# Mutating a minibinder against Spea_3114

The target was the nucleotide-binding protein Spea_3114 from Shewanella pealeana.

Target sequence: MPSMDIVSEVNEVELRNAVDNSVRELKGRFDFRGKEASIEYKDHVVTLTAEDDFQCRQLVDILRMQMSKRDVDPKSMDVDDKAVHSGKTFSLKVKFKEGIETLVAKKLVKLIKDSKLKVQVSIQGDSVRVTGKKRDDLQQVMALARESELGQPFQFNNFRD

Starting binder: MTVAELENILWDTMAPMTREFEEYMASGEFQSLGEAEKRRARSEYRNEAIRFQNYMFRRIREARRRE

Backbone model:
Amino acid sequence: MPSMDIVSEVNEVELRNAVDNSVRELKGRFDFRGKEASIEYKDHVVTLTAEDDFQCRQLVDILRMQMSKRDVDPKSMDVDDKAVHSGKTFSLKVKFKEGIETLVAKKLVKLIKDSKLKVQVSIQGDSVRVTGKKRDDLQQVMALARESELGQPFQFNNFRD
Amino acid sequence: MTVAELENILWDTMAPMTREFEEYMASGEFQSLGEAEKRRARSEYRNEAIRFQNYMFRRIREARRRE
């Protein structure tokens, strides 16, 4: 029977490229000249440092735009709610969603079941497996998932005929 | 190209990619790799799949608007 897995993954090479481009853009920004600001990437976490919370949010916007340019979906970003004040600067951490979060997986399963497509769907750890008799039904599931607004981007793999 | 044609191209490209990579992972060549090399190989497959699907779903979205 045809089957596939729904996953949520980040292209790590392109993410690194987006961060590197963000660093280069920051260096050229007139509005940050002479100010303490940095974008650092270590252990899958981007740390944005600036002189206040507003400036940290401006750094998030730079990162978001560079991610979009590299075709890394900004919905994969998990931006901390508050910048942490330390000395004369503020730091804001950004993580990246890897795997489908449990609540999102449950919403995705419900969305697929509510569609009345003739498929079986199950949560498999941090992914969702979809099985059906007709390939066309799985293709409609892919469209449904890609058009969903559940807070994570989705990809598909482990295709079986 | 129609939405249906693009969806078929997506599946017809990804299904052989899945099969070929699984066969590679089962091969002696892959199994003889160190752990870091195995992680890199899986990451490269994943990154290519993501890039292809991003392209195809962009094409599908554009075609859907014309239909």
């Amino acid at each position: 029977m045809p089957s596939m897995d729904i996953v949520s993954e980040v292209n790590e090479v392109e993410l690194r490229n987006a961060v590197d481009n963000s660093v280069r853009e920051l260096k050229g920004r007139f509005d940050f000249r002479g100010k303490e600001a940095s974008i650092e990437y270590k252990d899958h976490v981007v740390t944005l440092t600036a002189e206040d919370d507003f400036q940290c949010r401006q750094l998030v916007d730079i990162l978001r735009m560079q991610m979009s340019k590299r075709d890394v979906d900004p919905k994969s970003m998990d931006v901390d709610d508050k910048a942490v004040h330390s000395g004369k600067t503020f730091s804001l951490k950004v993580k990246f969603k890897e795997g489908i979060e449990t609540l999102v997986a449950k919403k995705l399963v419900k969305l697929i079941k509510d569609s009345k497509l003739k498929v079986q769907v199950s949560i498999q750890g941090d992914s969702v497996r979809v099985t059906g008799k007709k390939r066309d039904d799985l293709q409609q599931v892919m469209a449904l998932a890609r058009e969903s607004e559940l807070g994570q981007p989705f990809q598909f793999n482990n295709f079986r005929d | 190209m129609t939405v249906a044609e693009l969806e078929n191209i997506l599946w017809d490209t990804m299904a052989p990619m899945t099969r070929e990579f699984e066969e590679y992972m089962a091969s002696g060549e892959f199994q003889s790799l160190g752990e870091a090399e195995k992680r890199r190989a899986r990451s490269e497959y994943r990154n290519e799949a993501i890039r292809f699907q991003n392209y195809m779903f962009r094409r599908i979205r554009e075609a859907r608007r014309r239909e």

All structures and binding effects here were predicted by computer, not measured.

## 1. N47->S/Q53->L/R64->H

On the binder's third helix, N47 rested against target N11, Q53 hydrogen-bonded to the backbone of target F156, and R64 formed a salt bridge with target E147. What these mutations did, basically, was reduce predicted binding, so the starting design remained the parent.

S47 hydrogen-bonded to target N11 and L53 touched target F156 and F159, but H64 had no steady partner and the binder shifted. Losing the backbone bond and the salt bridge may have outweighed the new contacts.

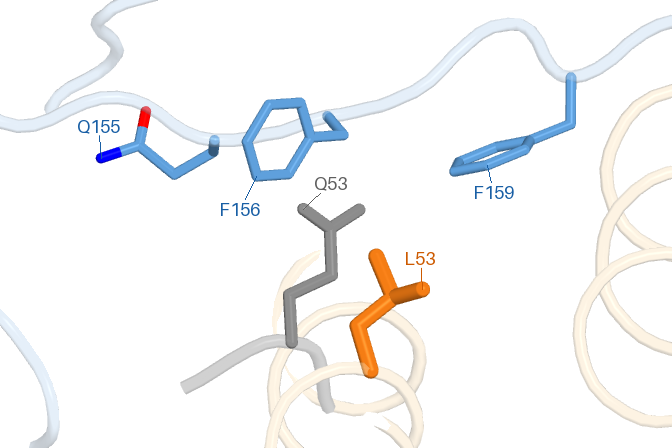
Q53->L beside target Q155, F156 and F159, with the old side chain gray, the new one orange and target residues blue. These views use one predicted model apiece and draw its polar contacts as dashes; a bond that most other predictions lack is treated as absent in the text.

## 2. D12->E/M14->W/I50->R

Binder D12 paired with target R135, M14 touched target F159, and I50 nestled among target E9, V10, N11 and Q155. Predicted binding, given these mutations, dropped sharply.

The mutant could not be placed reliably, so there were no contacts to explain this. One possibility is that a long, charged arginine fitted poorly where isoleucine had packed.

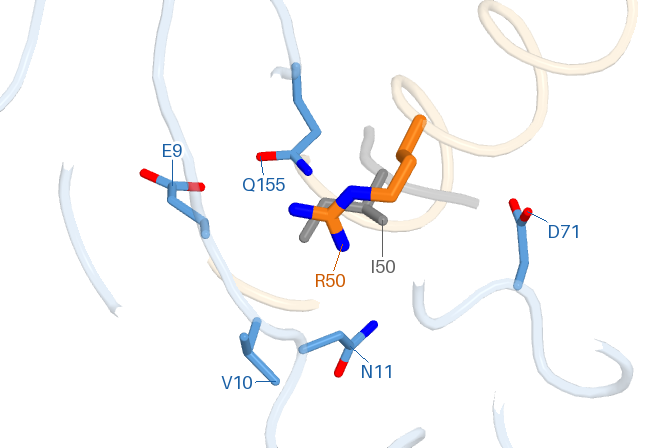
I50->R with target E9, V10, N11, D71 and Q155.

## 3. W11->Q/D12->T/Q53->M/F57->W

On the first helix, W11 lay against target P2, R135, L138, M142 and F159 and hydrogen-bonded to D161, while binder D12 paired with target R135. Binder Q53 and F57 met target F156, with F57 also reaching M142 and R146. The effect on computed binding was severely detrimental.

No dependable complex emerged. Removing the broad tryptophan ring at position 11 was a plausible cause, though it was not isolated.

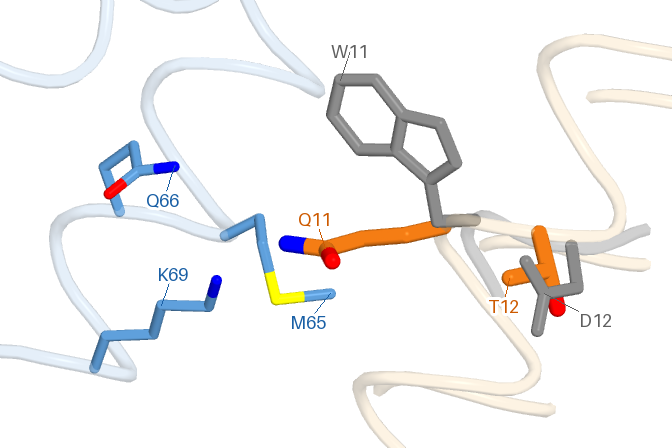
W11->Q/D12->T near target M65, Q66 and K69, with the old binder laid onto the new pose.

## 4. N8->Y/N47->Q/Q53->W/R58->Y

Binder N8 hydrogen-bonded to target R135 and Q139, while binder N47, Q53 and R58 engaged target N11, F156 and D71, respectively. With these changes, the binder's modelled hold was far looser.

Its placement was too uncertain to interpret. Bulky aromatics may have been poor substitutes for side chains making specific polar contacts.

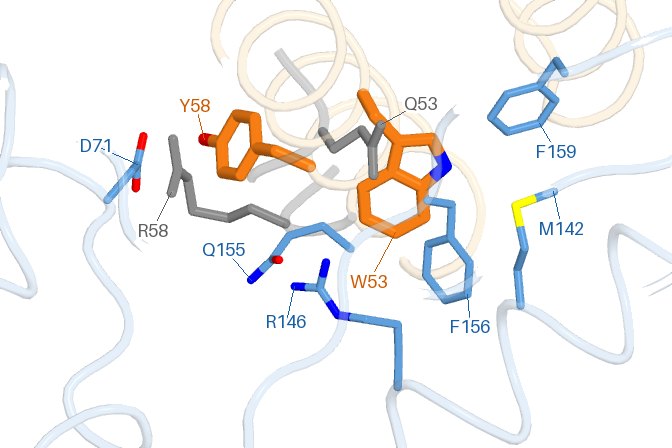
Q53->W/R58->Y with target D71, M142, R146, Q155, F156 and F159.

## 5. E7->S/M14->F/R58->H

Binder E7 touched target Q139 and bonded to it through its own backbone, M14 met target F159, and R58 formed a salt bridge with target D71. The prediction placed this mutant far below the parent.

S7 and F14 kept those partners, but H58 let go of D71, and the bridge from binder R64 to target E147 also disappeared. New bridges from binder R46 and R51 to target E12 and E14 apparently did not compensate.

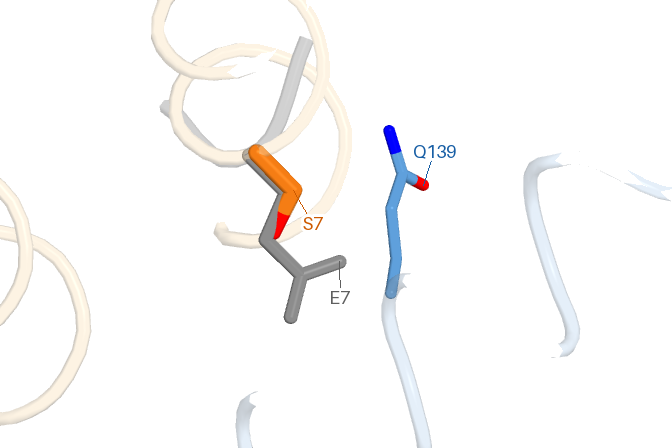
E7->S beside target Q139.

## 6. M14->I/A15->Y/R46->Y/N54->H

Binder M14 touched target F159, and A15 only grazed F159 and D161. Binder R46 paired with target E9, and N54 bonded to the backbone of target D71. What this set did was cut predicted binding heavily.

Without a trustworthy structure, the cause stayed open. Tyrosine at 46 could not have preserved the salt bridge, which may have contributed.

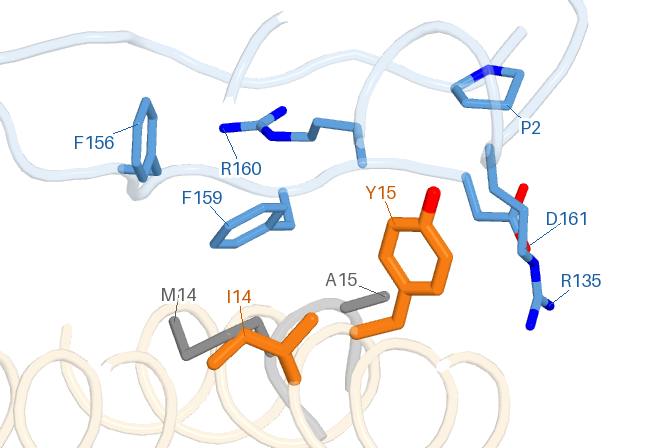
A15->Y/M14->I with target P2, R135, F156, F159, R160 and D161.

## 7. W11->H/N54->H

Binder W11 covered the patch around target L138, M142 and F159, and N54 held the backbone of target D71. With both replaced by histidine, expected binding dropped.

H11 hydrogen-bonded to target R135 and D161 and still touched F159, but no longer reached P2, L138 or M142. Since binder H54 kept contact with target D71, lost hydrophobic coverage from the smaller ring at 11 seemed the likelier cause.

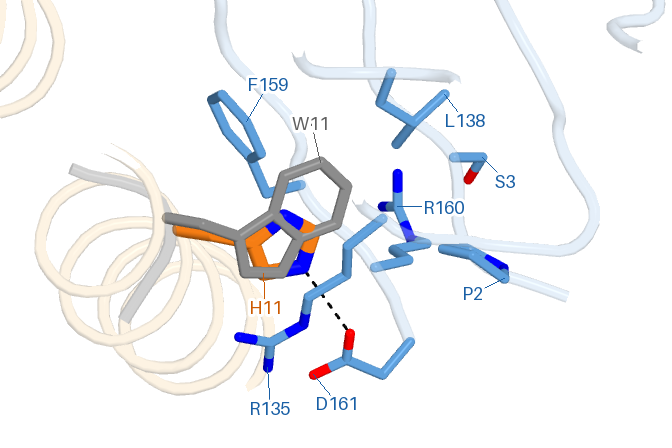
W11->H among target P2, R135, L138, F159 and D161.

## 8. E7->F/N47->D

Binder E7 leaned on target Q139, and N47 on target N11. The effect on predicted binding was about neutral, and the parent was kept.

F7 extended across target M142 and A143, while D47 stayed against N11. Binder R46 gained a hydrogen bond to the backbone of target V10, and N54 gained bonds to target D71 and R146. The contacts did not explain why these additions brought no clear benefit.

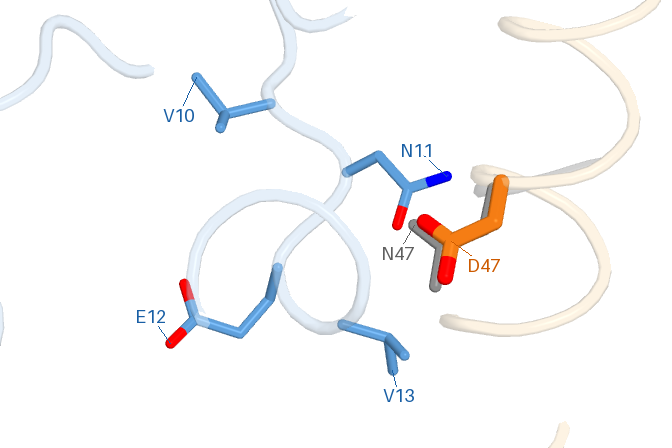
N47->D beside target V10, N11, E12 and V13.

## 9. W11->D/N47->Y/Q53->V

Binder W11 sat on the largely hydrophobic patch by target F159, N47 touched target N11, and Q53 bonded to the backbone of target F156. The changes left the computed hold much looser.

No reliable binding mode was found. A small, charged aspartate was probably ill suited to that patch, and valine's side chain cannot make glutamine's hydrogen bond.

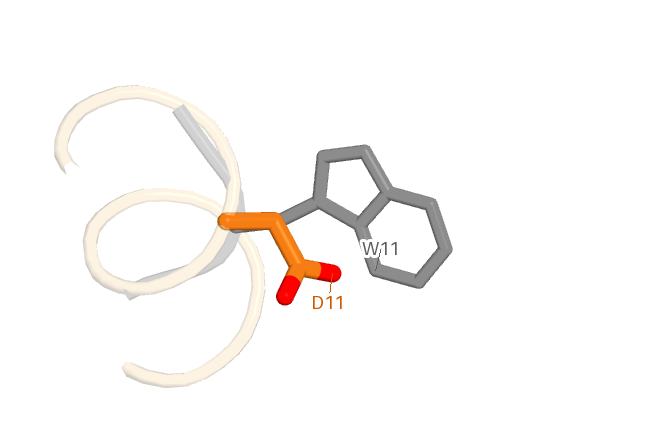
W11->D with the old binder laid onto the new pose and no target residue close enough to draw.

## 10. E7->F/N47->D/R64->K

Binder E7 and N47 touched target Q139 and N11, and R64 paired with target E147. The prediction put this mutant slightly above the parent, and it became the new parent.

F7 spread over target Q139, M142 and A143, D47 bonded to the backbone of target E12, and K64 kept the salt bridge. The extra bonds from binder R46 and N54 reappeared. Only lysine separated this sequence from mutant 8, so it seemed to tip the balance here, although its partner was unchanged.

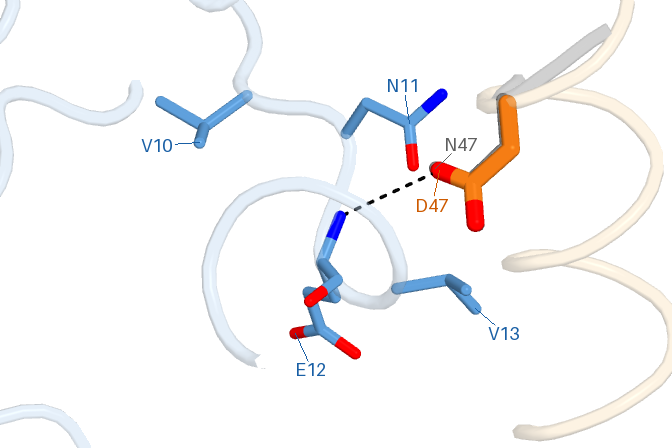
N47->D with target V10, N11, E12 and V13.

## 11. W11->Q/D47->H/K64->Y

In the new parent, W11 contacted target P2, R135, L138, F159 and D161, D47 engaged target N11 and E12, and K64 paired with target E147. Basically, these mutations greatly reduced modelled binding.

Q11 touched target R135, M142 and F159 and bonded to Q139, but missed P2, L138 and D161. Binder H47 lost the backbone bond to target E12, and Y64 merely brushed target A143. Losing tryptophan again looked costly, perhaps compounded by the broken salt bridge.

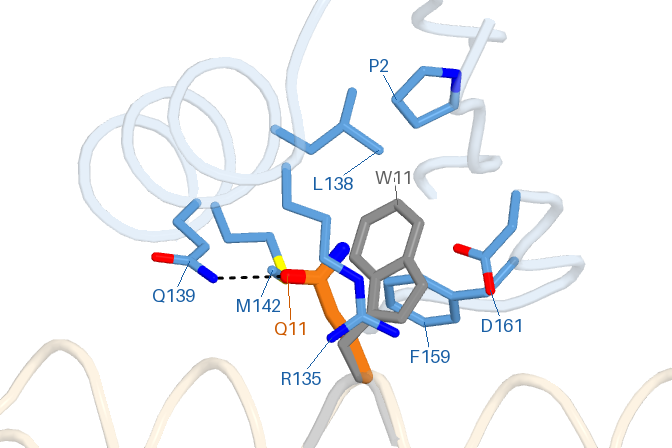
W11->Q among target P2, R135, L138, Q139, M142, F159 and D161.

## 12. R46->K/D47->N/K64->R

Binder R46 contacted target E9, V10 and E12, D47 met target N11 and the E12 backbone, and K64 bridged to target E147. Given these swaps, predicted binding stayed roughly level, and they were not carried forward.

All those contacts survived, and K46 added a bridge to target E98. Either basic residue thus seemed acceptable at 46 and 64, as did asparagine or aspartate at 47, suggesting that any advantage of K64 was small.

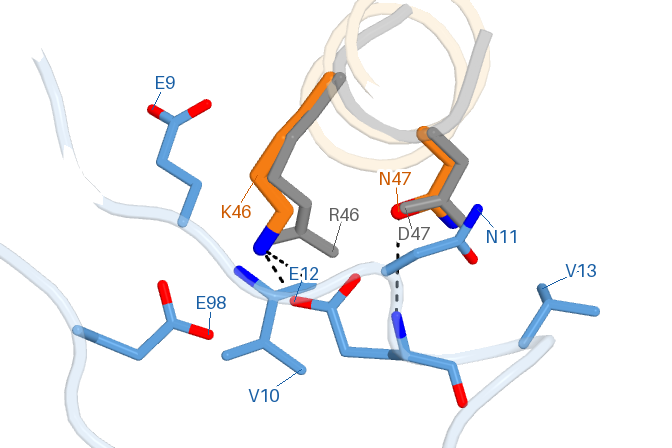
R46->K/D47->N with target E9, V10, N11, E12, V13 and E98.

## 13. A15->L/E37->G

Binder A15 hardly reached target F159 and D161, and E37, on the third helix, had no lasting target contact. The effect on computed binding was favorable, making this the new parent.

L15 settled against target F159, R160 and D161, although binder W11 lost its hydrogen bond to D161. Leucine probably filled space along the target's C-terminal tail that alanine had left empty, but a contribution from G37 could not be excluded.

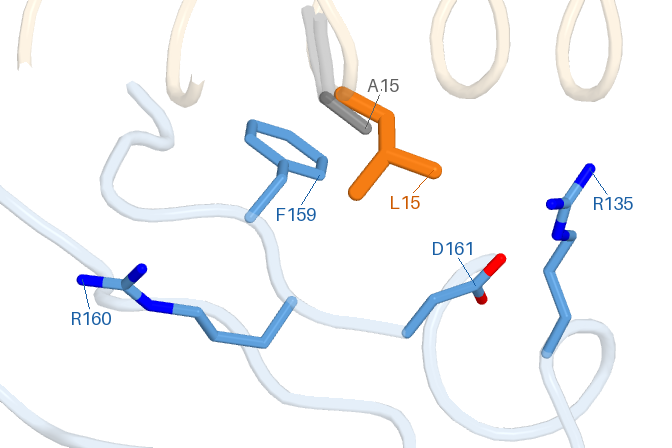
A15->L beside target R135, F159, R160 and D161.

## 14. L10->Y/R46->Y/I50->Q/N54->L

Binder L10 lay against target M142 and F159, R46 against target E9, and I50 against target E9, V10, N11 and Q155. Binder N54 hydrogen-bonded to target D71 and R146. After these changes, the predicted hold was far looser.

The binder shifted. Y10 kept its partners, but Y46 only skimmed E9, Q50 traded its packing for a bond to the D71 backbone, and L54 had no steady contact. Putting a polar residue on a packing site and a nonpolar one on a hydrogen-bonding site likely unseated the third helix.

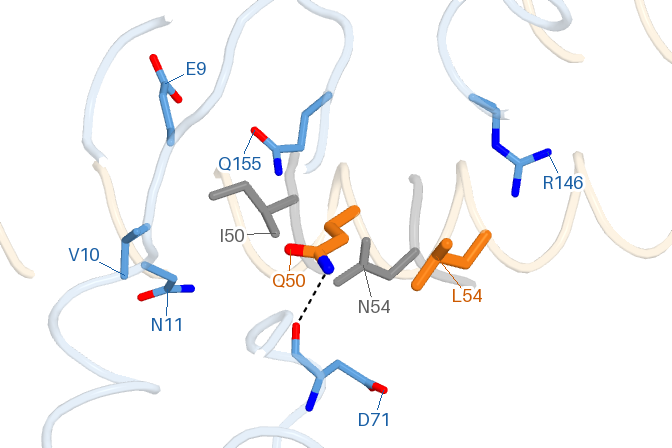
I50->Q/N54->L with target E9, V10, N11, D71, R146 and Q155.

## 15. D12->Y/M14->Y/L15->K

Binder D12 formed a salt bridge with target R135, M14 touched target F159, and L15 lined target F159, R160 and D161. In the prediction, this mutant landed far below the parent.

Y12 replaced the bridge with packing and a hydrogen bond, and Y14 stayed on F159. K15 paired with D161 but gave up F159 and R160, while binder L10, W11 and T18 also lost some packing. The new charge pair probably could not repay these losses.

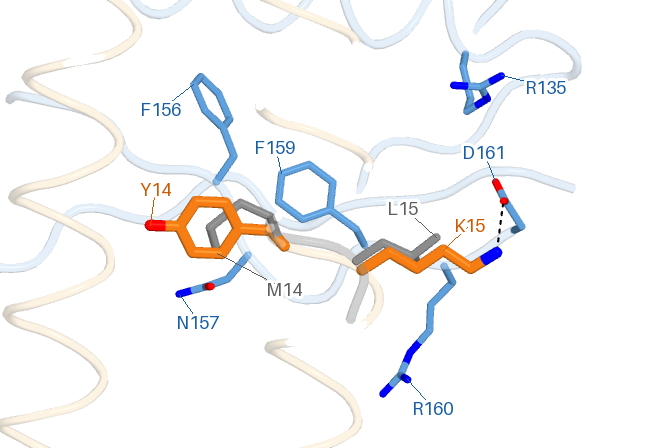
L15->K/M14->Y with target R135, F156, N157, F159, R160 and D161.

## 16. E22->A/A36->E/R51->K

Binder E22 and R51 formed salt bridges with target R160 and E14, respectively, while A36 had no steady partner. What these mutations did was leave expected binding about as it was, so the parent stayed.

None of the new side chains held onto the target, though binder Y45 picked up target N157. Either the lost bridges were worth little, as is common for solvent-exposed ones, or the new contact offset them.

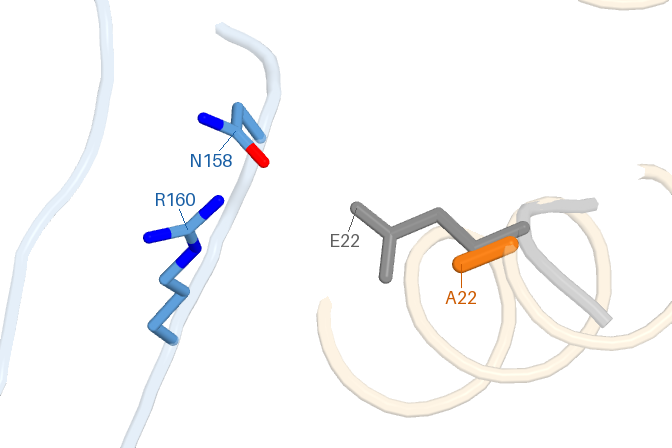
E22->A beside target N158 and R160.

## 17. M17->R/S32->G/A36->E/E62->A

Binder M17 sat on the first helix, S32 on the second, and A36 and E62 on the third, all without steady target contacts. Predicted binding, given these mutations, rose slightly, and they were kept.

The replacements made no steady contacts either, and binder F57 lost touch with target M142, so the contacts did not explain the gain.

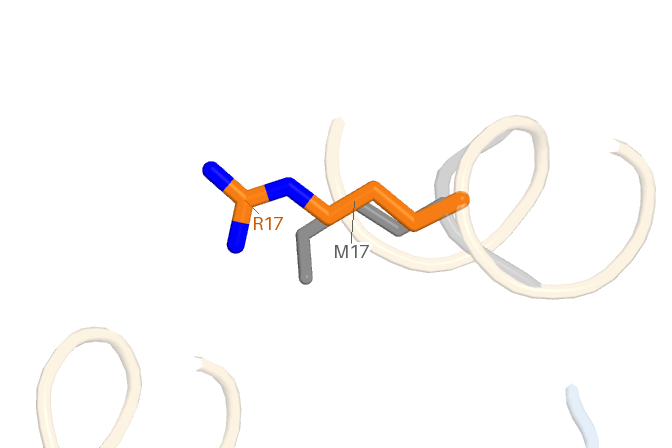
M17->R, with no target residue near enough to draw.

## What the target favored

Mutant 17 was the best design, with predicted binding far better than the start. It carried E7->F/A15->L/M17->R/S32->G/A36->E/E37->G/N47->D/E62->A/R64->K.

Final binder: MTVAELFNILWDTMLPRTREFEEYMASGEFQGLGEEGKRRARSEYRDEAIRFQNYMFRRIRAAKRRE

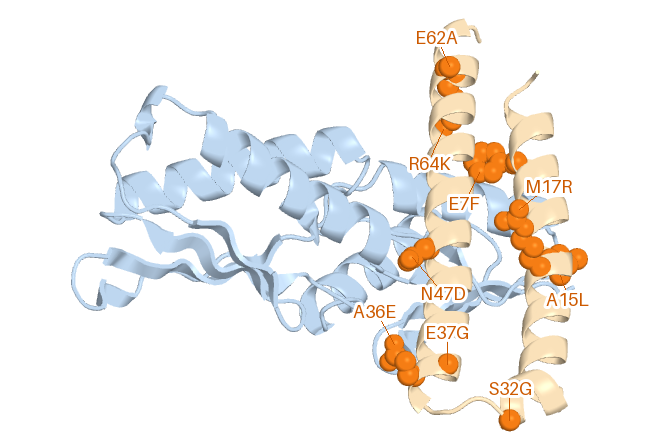
The final complex, with the target pale blue, the binder pale orange and side chains that differ from the start as orange spheres.

On the binder's first helix, the predictions favored hydrophobic coverage of target L138, M142 and F159. Binder W11 was central, flanked by L10 and M14, with L15 lining the target's tail. Binder F7 extended the coverage to target A143, without a clear benefit of its own. Around this patch, the best design kept polar binder residues: N8 and acidic D12 for target R135, and T18 for the F159 backbone.

On the third helix, they favored nonpolar I50 against target V10 and Q155, aromatic F57 against target R146 and F156, and the amides Q53 and N54 for the backbones of target F156 and D71. Basic side chains at binder 46, 58 and 64 suited the acidic spots around target E9, D71 and E147. Conservative swaps at 46, 47 and 64 were tolerated, as was losing the bridges from 22 and 51.

The predictions argued against shrinking W11, making positions 15 or 50 polar, replacing Q53 or N54 with hydrophobes, and removing the positive charge at 46, 58 or 64. Every mutant that altered binder D12 or M14 also fared poorly. Because these mutations always came in groups, the advice reflects patterns across mutants more than the effect of any single substitution.